Engineer: The target is the Fe-S cluster assembly iron-binding protein IscA from Micrococcales, and the binder is a nanobody, each numbered sequentially.

Target sequence: MLEPTSVREALASVEPGKQVRVQAALVTEDDVPFLCDSVEDSDPEQCSDPKVEIVGAPIEELGLTERSGELTGEVDIVTTIDDQTATFVGLGSETTTREPP

Starting design: EVQLLESGGGLVQPGGSLRLSCAASGRTSNIKAMGWFRQAPGKGREFVATIWTDDGETYYGDSVKGRFTISRDNSKNTAYLQMNSLRAEDTAVYYCAALVPERTSGGRSYDYYYWGQGTQVTVSS

How does the starting design sit?

Analyst: Nothing here is measured: the structures are predicted, and each effect is judged by a computed score. The binder's CDR2 meets a short target helix. Its D54, D55 and E57 form salt bridges with target R8, while T50, W52 and Y59 gather around target A12. Framework residues F47 and R45 lie along the target from A12 to P16. In CDR1, K32 pairs with target D49, and in CDR3, Y112 and Y113 reach target Q84, L11 and V14.

Engineer: What does Y110I/Y113F do to the binder?

Analyst: It is far inferior by the score. In CDR3, Y110 only grazes target Q84, while Y113 hydrogen-bonds to the backbone of target L11 and rests on V14. Phenylalanine lacks the hydroxyl for that bond, but the variant has no reliable placement, and either change could be responsible.

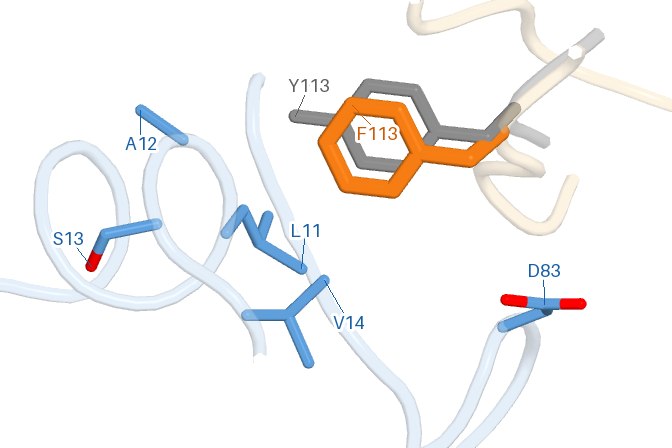
Y113F near target L11, V14 and D83, with the old side chain gray, the new one orange and target residues blue. In every panel, a dashed line is a polar contact in that particular model; some don't hold up in repeat predictions, and the text doesn't count them.

Engineer: And D54Q/Y59E, both in CDR2?

Analyst: By the score, that is far inferior, with no dependable pose. Glutamine gives up the charge that D54 offers target R8. Glutamate replaces a ring lying on target E9 and A12, and might repel E9.

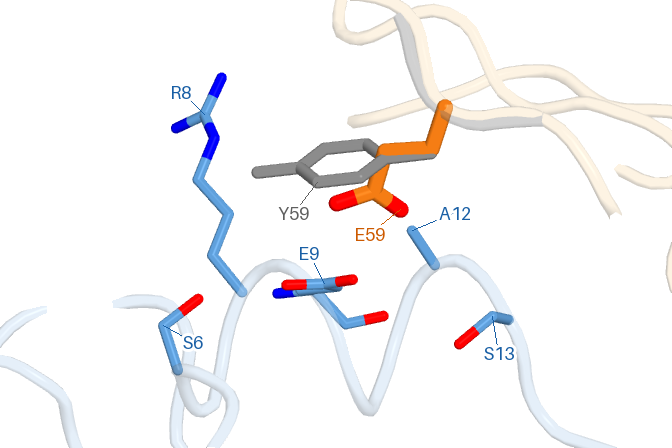
Y59E, overlaid on the earlier pose, near target R8, E9 and A12.

Engineer: How does D54S/R108N fare?

Analyst: It comes out far inferior, and its position on the target is uncertain. Serine cannot form a salt bridge with target R8. R108 in CDR3 only brushes target E29, D30 and F34, though its charge may suit that acidic patch.

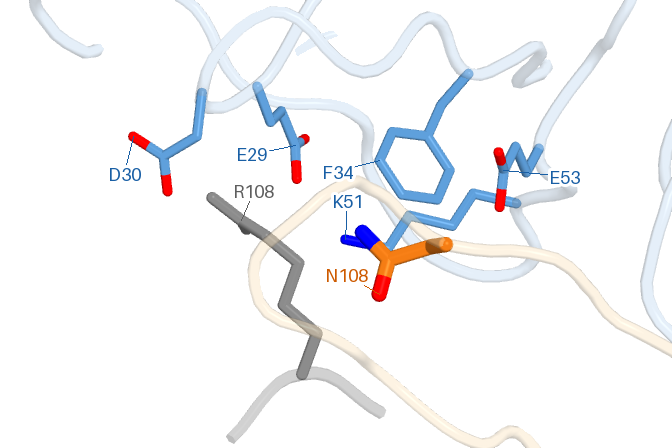
R108N, overlaid on the earlier pose, near target E29, D30 and F34.

Engineer: What about W52F/Y112T?

Analyst: The score marks it far inferior. W52 spans target R8, A12 and P50, and Y112 leans on target Q84. Both replacements are smaller and may cover less surface, but no trustworthy pose shows this.

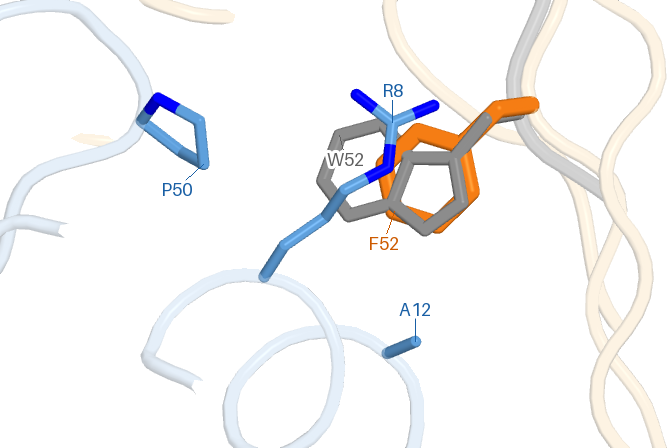
W52F, overlaid on the earlier pose, with target R8, A12 and P50.

Engineer: Take the neighbouring changes Y112P/Y113K.

Analyst: They are far inferior by the score, leaving the complex unresolved. The rings against target Q84 and V14 both go. Proline restricts the backbone and lysine brings charge to a nonpolar contact, either of which could unsettle CDR3.

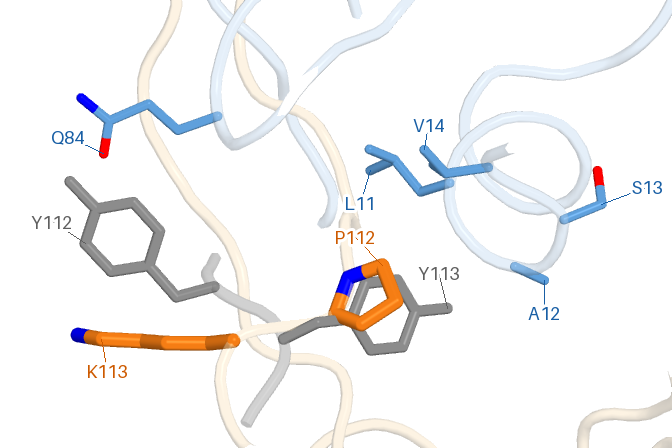
Y112P/Y113K, overlaid on the earlier pose, near target L11, V14 and Q84.

Engineer: Where does E57L/Y110R land?

Analyst: It is inferior, though less drastically, and also lacks a reliable pose. Leucine cannot keep E57's salt bridge to target R8. Arginine adds a charge where Y110 scarcely meets target Q84, with unknown effect.

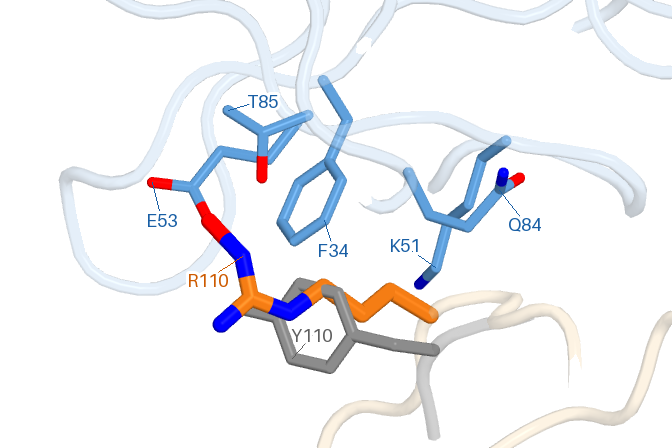
Y110R near target F34, K51 and Q84.

Engineer: Suppose the step is Y110I/Y112Q.

Analyst: The result is far inferior by the score. Two tyrosines near target Q84 go at once, one glancing and one packed against it. With no credible placement, the contacts do not say which change matters.

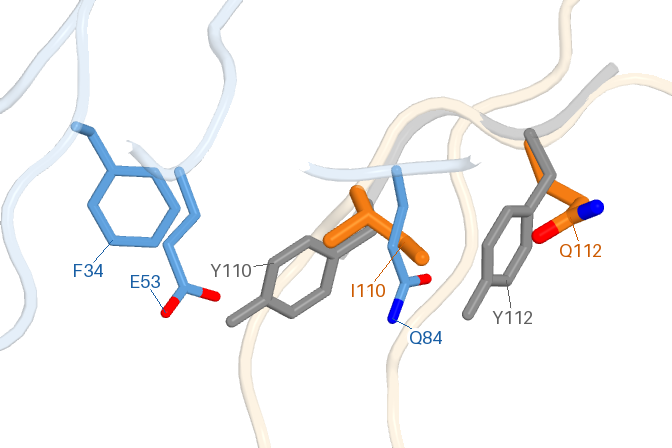
Y110I/Y112Q, overlaid on the earlier pose, near target F34, E53 and Q84.

Engineer: What happens with W52E/D54W?

Analyst: That scores as far inferior, without a settled pose. CDR2 still has a tryptophan and an acid, but their places are exchanged. Presumably position matters, since the original ring reaches target A12 and P50 while the original acid meets R8.

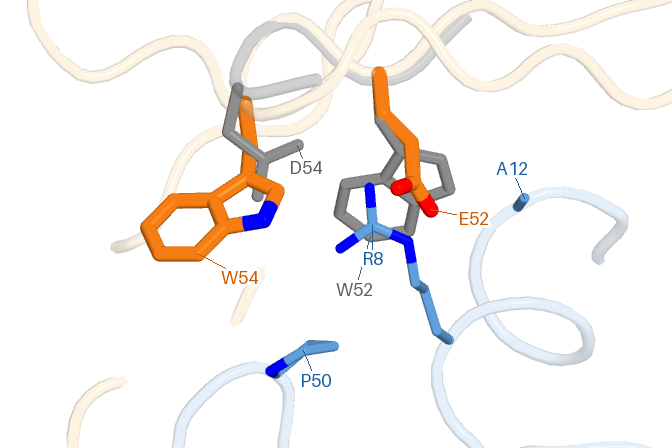
W52E/D54W, overlaid on the earlier pose, with target R8, A12 and P50.

Engineer: And T50Y/R108N?

Analyst: Far inferior by the score, and the binder cannot be placed with confidence. T50 touches target A12 and hydrogen-bonds to its backbone, a close fit that tyrosine may be too large for. R108N also removes the charge near target E29 and D30, so the cause stays open.

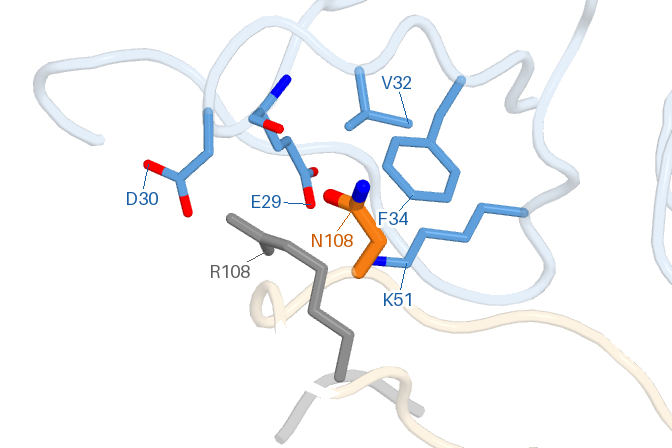
R108N, overlaid on the earlier pose, near target E29, D30, V32 and F34.

Engineer: W52Y/R108K keeps an aromatic ring and a positive charge. How does it compare?

Analyst: It is far inferior and yields no dependable pose. Tyrosine may not cover target R8, A12 and P50 as tryptophan's double ring does. Lysine also lacks arginine's flat tip, although R108's contacts are faint to begin with.

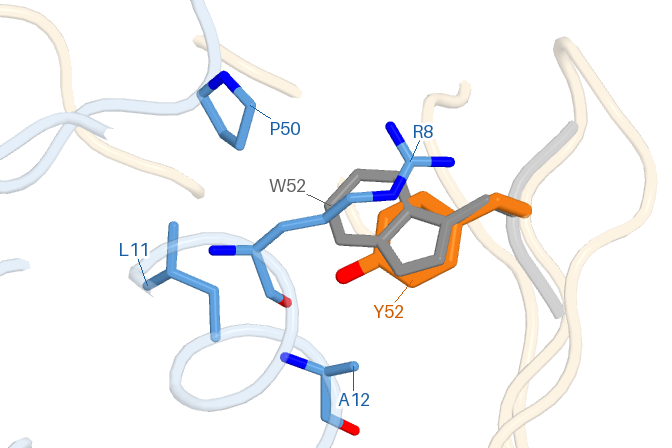
W52Y, overlaid on the earlier pose, with target R8, L11, A12 and P50.

Engineer: What is the effect of D55E/Y59F?

Analyst: By the score it is far inferior, with the binding position unclear. The acid facing target R8 gains one carbon, and the ring on target E9 and A12 loses its hydroxyl. The original contacts do not explain so large a drop from such mild changes.

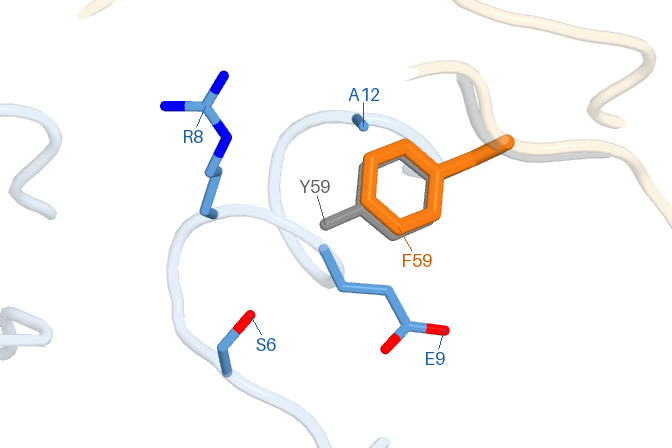
Y59F, overlaid on the earlier pose, near target R8, E9 and A12.

Engineer: How about K32H/W52Q?

Analyst: This pair is far inferior too, with no reliable complex. Histidine is mostly neutral and unlikely to keep K32's salt bridge with target D49. Glutamine removes the broad ring over target R8, A12 and P50. The two effects cannot be separated.

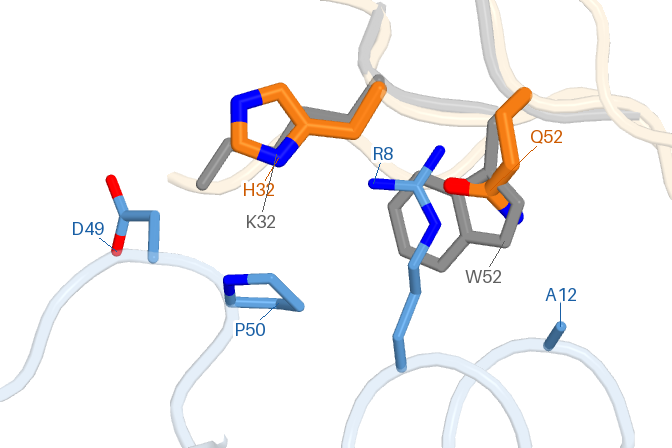
K32H/W52Q, overlaid on the earlier pose, with target R8, A12, D49 and P50.

Engineer: Y112F/Y113F removes two hydroxyls. What follows?

Analyst: A far inferior score, and an uncertain pose. The rings that meet target Q84 and V14 remain, but Y113's hydrogen bond to the target L11 backbone is no longer possible. That need not be the cause, since Y112 changes too. The starting design remains the working design.

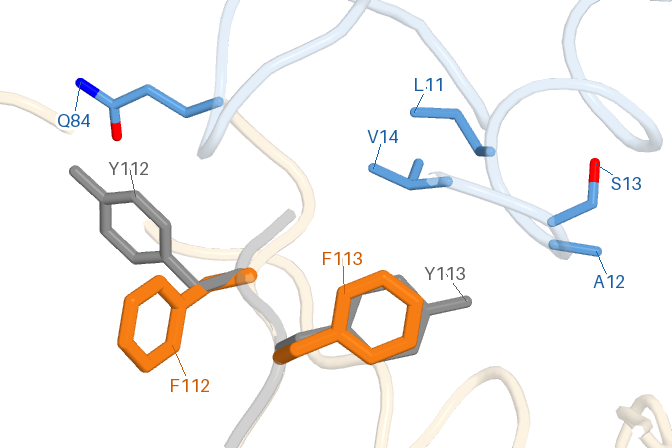
Y112F/Y113F, overlaid on the earlier pose, near target L11, V14 and Q84.

Engineer: What does K32L/D111N give?

Analyst: It is superior by the score and becomes the working design. L32 trades the salt bridge with target D49 for packing against target P50, whose nonpolar ring suits leucine. In CDR3, D111 only skims target P50, K51 and Q84, whereas N111 sits against P50 and hydrogen-bonds to the K51 backbone. Asparagine can donate a hydrogen bond, which aspartate ordinarily cannot, and it carries no charge to repel nearby target acids. Either change or both may supply the gain.

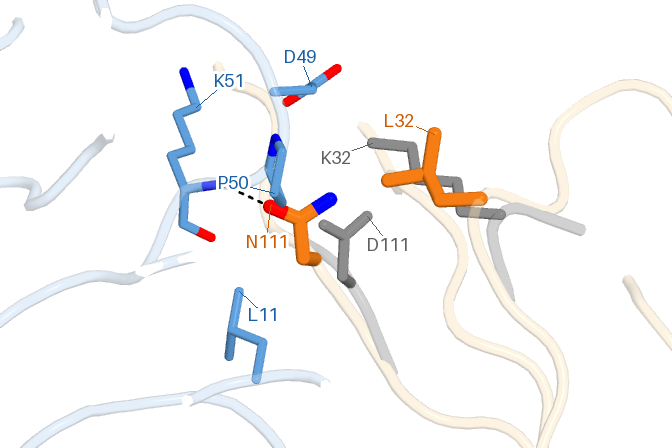
K32L/D111N with target L11, D49, P50 and K51.

Engineer: From there, what about Y59K/P101F?

Analyst: It is inferior to the working design, so neither change stays. K59 touches target S13 in place of Y59's contacts with E9 and A12. In CDR3, F101 presses on target D49, which P101 hardly reaches. Losing the ring on the helix may outweigh that new contact.

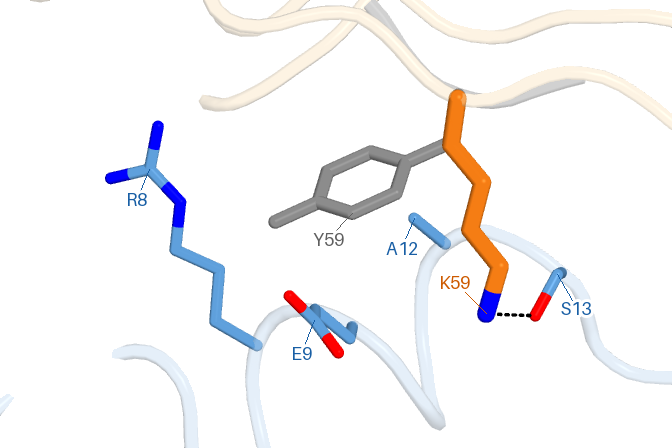
Y59K near target R8, E9, A12 and S13.

Engineer: And Y110F/N111K?

Analyst: The score is about level, and the working design stays as it is. Y110 at this point just brushes target F34, while F110 packs against target D49, P50 and K51. K111 turns to target D83 and Q84, abandoning P50 and the hydrogen bond to K51. Binder R108 also loses target V32, and binder Y113 loses target V14. The gains and losses appear to cancel.

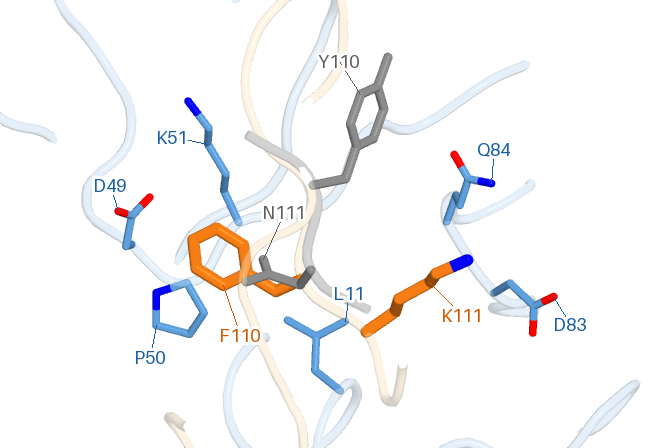
Y110F/N111K, with the old binder overlaid on the new pose, near target D49, P50, K51, D83 and Q84.

Engineer: How does W52E/E57A do?

Analyst: It is far inferior by the score, with no convincing placement. The ring across target R8, A12 and P50 goes, along with E57's salt bridge to R8. An acid at binder position 52 apparently does not make up for them.

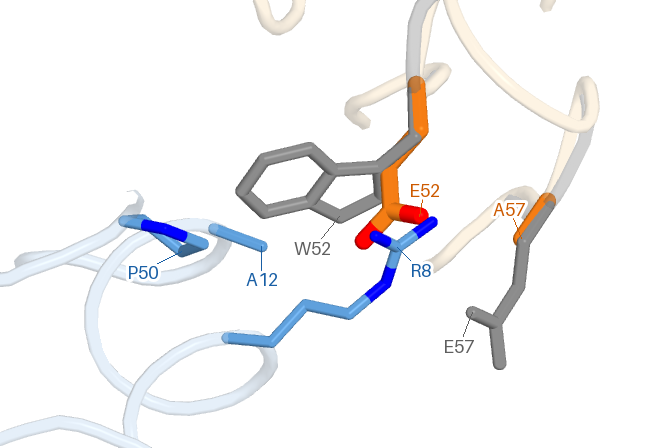
W52E/E57A, overlaid on the earlier pose, with target R8, A12 and P50.

Engineer: What comes of P101V/Y113F?

Analyst: The score rates it superior, and both changes join the working design. V101 packs on target D49, firming up proline's faint contact. F113 gives up the hydrogen bond to the target L11 backbone and nestles against L11, V14 and D83, a partly nonpolar spot that suits a plain ring. Binder L32 now touches target D49 as well, and binder N111 hydrogen-bonds to it. Y113F also appears in two far inferior variants, so the hydroxyl is dispensable here, and the outcome seems to depend on the accompanying changes.

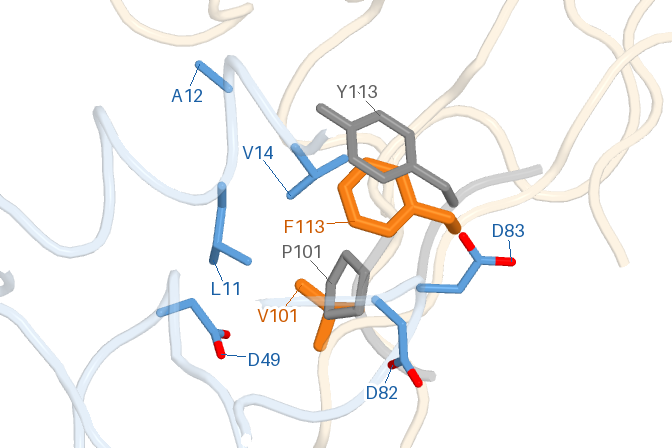
P101V/Y113F with target L11, V14, D49 and D83.

Engineer: And S109T/Y112Q, within CDR3?

Analyst: That is superior by the score, and both are carried forward. T109 keeps serine's backbone and side-chain hydrogen bonds to target K51. Its extra methyl might steady the loop, but the contacts show no difference. Q112 still packs on target Q84 and adds a hydrogen bond to it, as two amides readily can. That is a plausible source of the gain, though it is not isolated, and Y112Q is far inferior when paired with Y110I on the starting design.

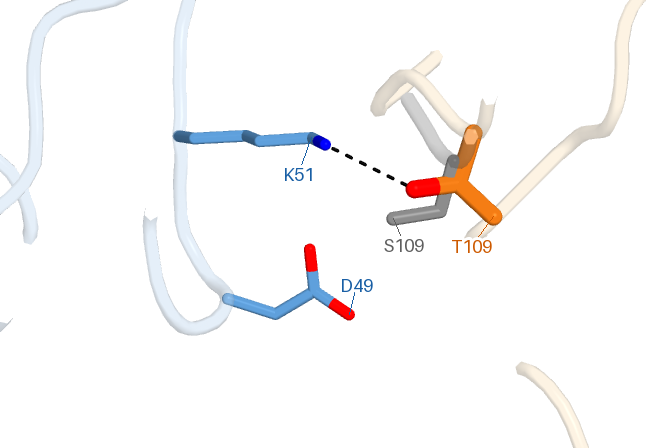
S109T with target D49 and K51.

Engineer: Which design is best overall?

Analyst: The one carrying K32L/P101V/S109T/D111N/Y112Q/Y113F. It is far superior to the start by the score, and its interface is predicted with confidence.

Final design: EVQLLESGGGLVQPGGSLRLSCAASGRTSNILAMGWFRQAPGKGREFVATIWTDDGETYYGDSVKGRFTISRDNSKNTAYLQMNSLRAEDTAVYYCAALVVERTSGGRTYNQFYWGQGTQVTVSS

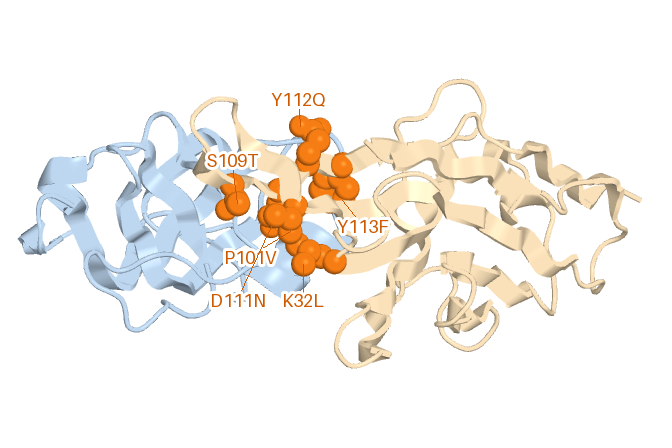
The whole final complex, with the target pale blue, the binder pale orange and the side chains that differ from the start as orange spheres.

Engineer: So what does this target want from a binder?

Analyst: At the target helix, the predictions favor the original CDR2: acids at binder positions 54, 55 and 57 around target R8, a small hydrogen-bonding T50 at target A12, the broad W52 over target R8, A12 and P50, and Y59 on target E9 and A12. Framework F37, R45 and F47 cover target A12 to P16, while R45 and W115 also engage target D83.

Along the target's D49 to K51 loop, they favor nonpolar leucine at binder position 32 and neutral hydrogen-bonding side chains at 109 and 111. Binder position 112 suits an amide facing target Q84, and 113 suits a nonpolar ring against target L11, V14 and D83. V101 arrives in a superior pair but is not among the final contacts, so its role is less clear.

The predictions argue against replacing W52, removing the acids around target R8, or adding bulk at binder position 50. Every step that alters CDR2 is inferior, even a conservative one. Changes always come in pairs, however, so these preferences are inferences, and any gain in affinity is only predicted.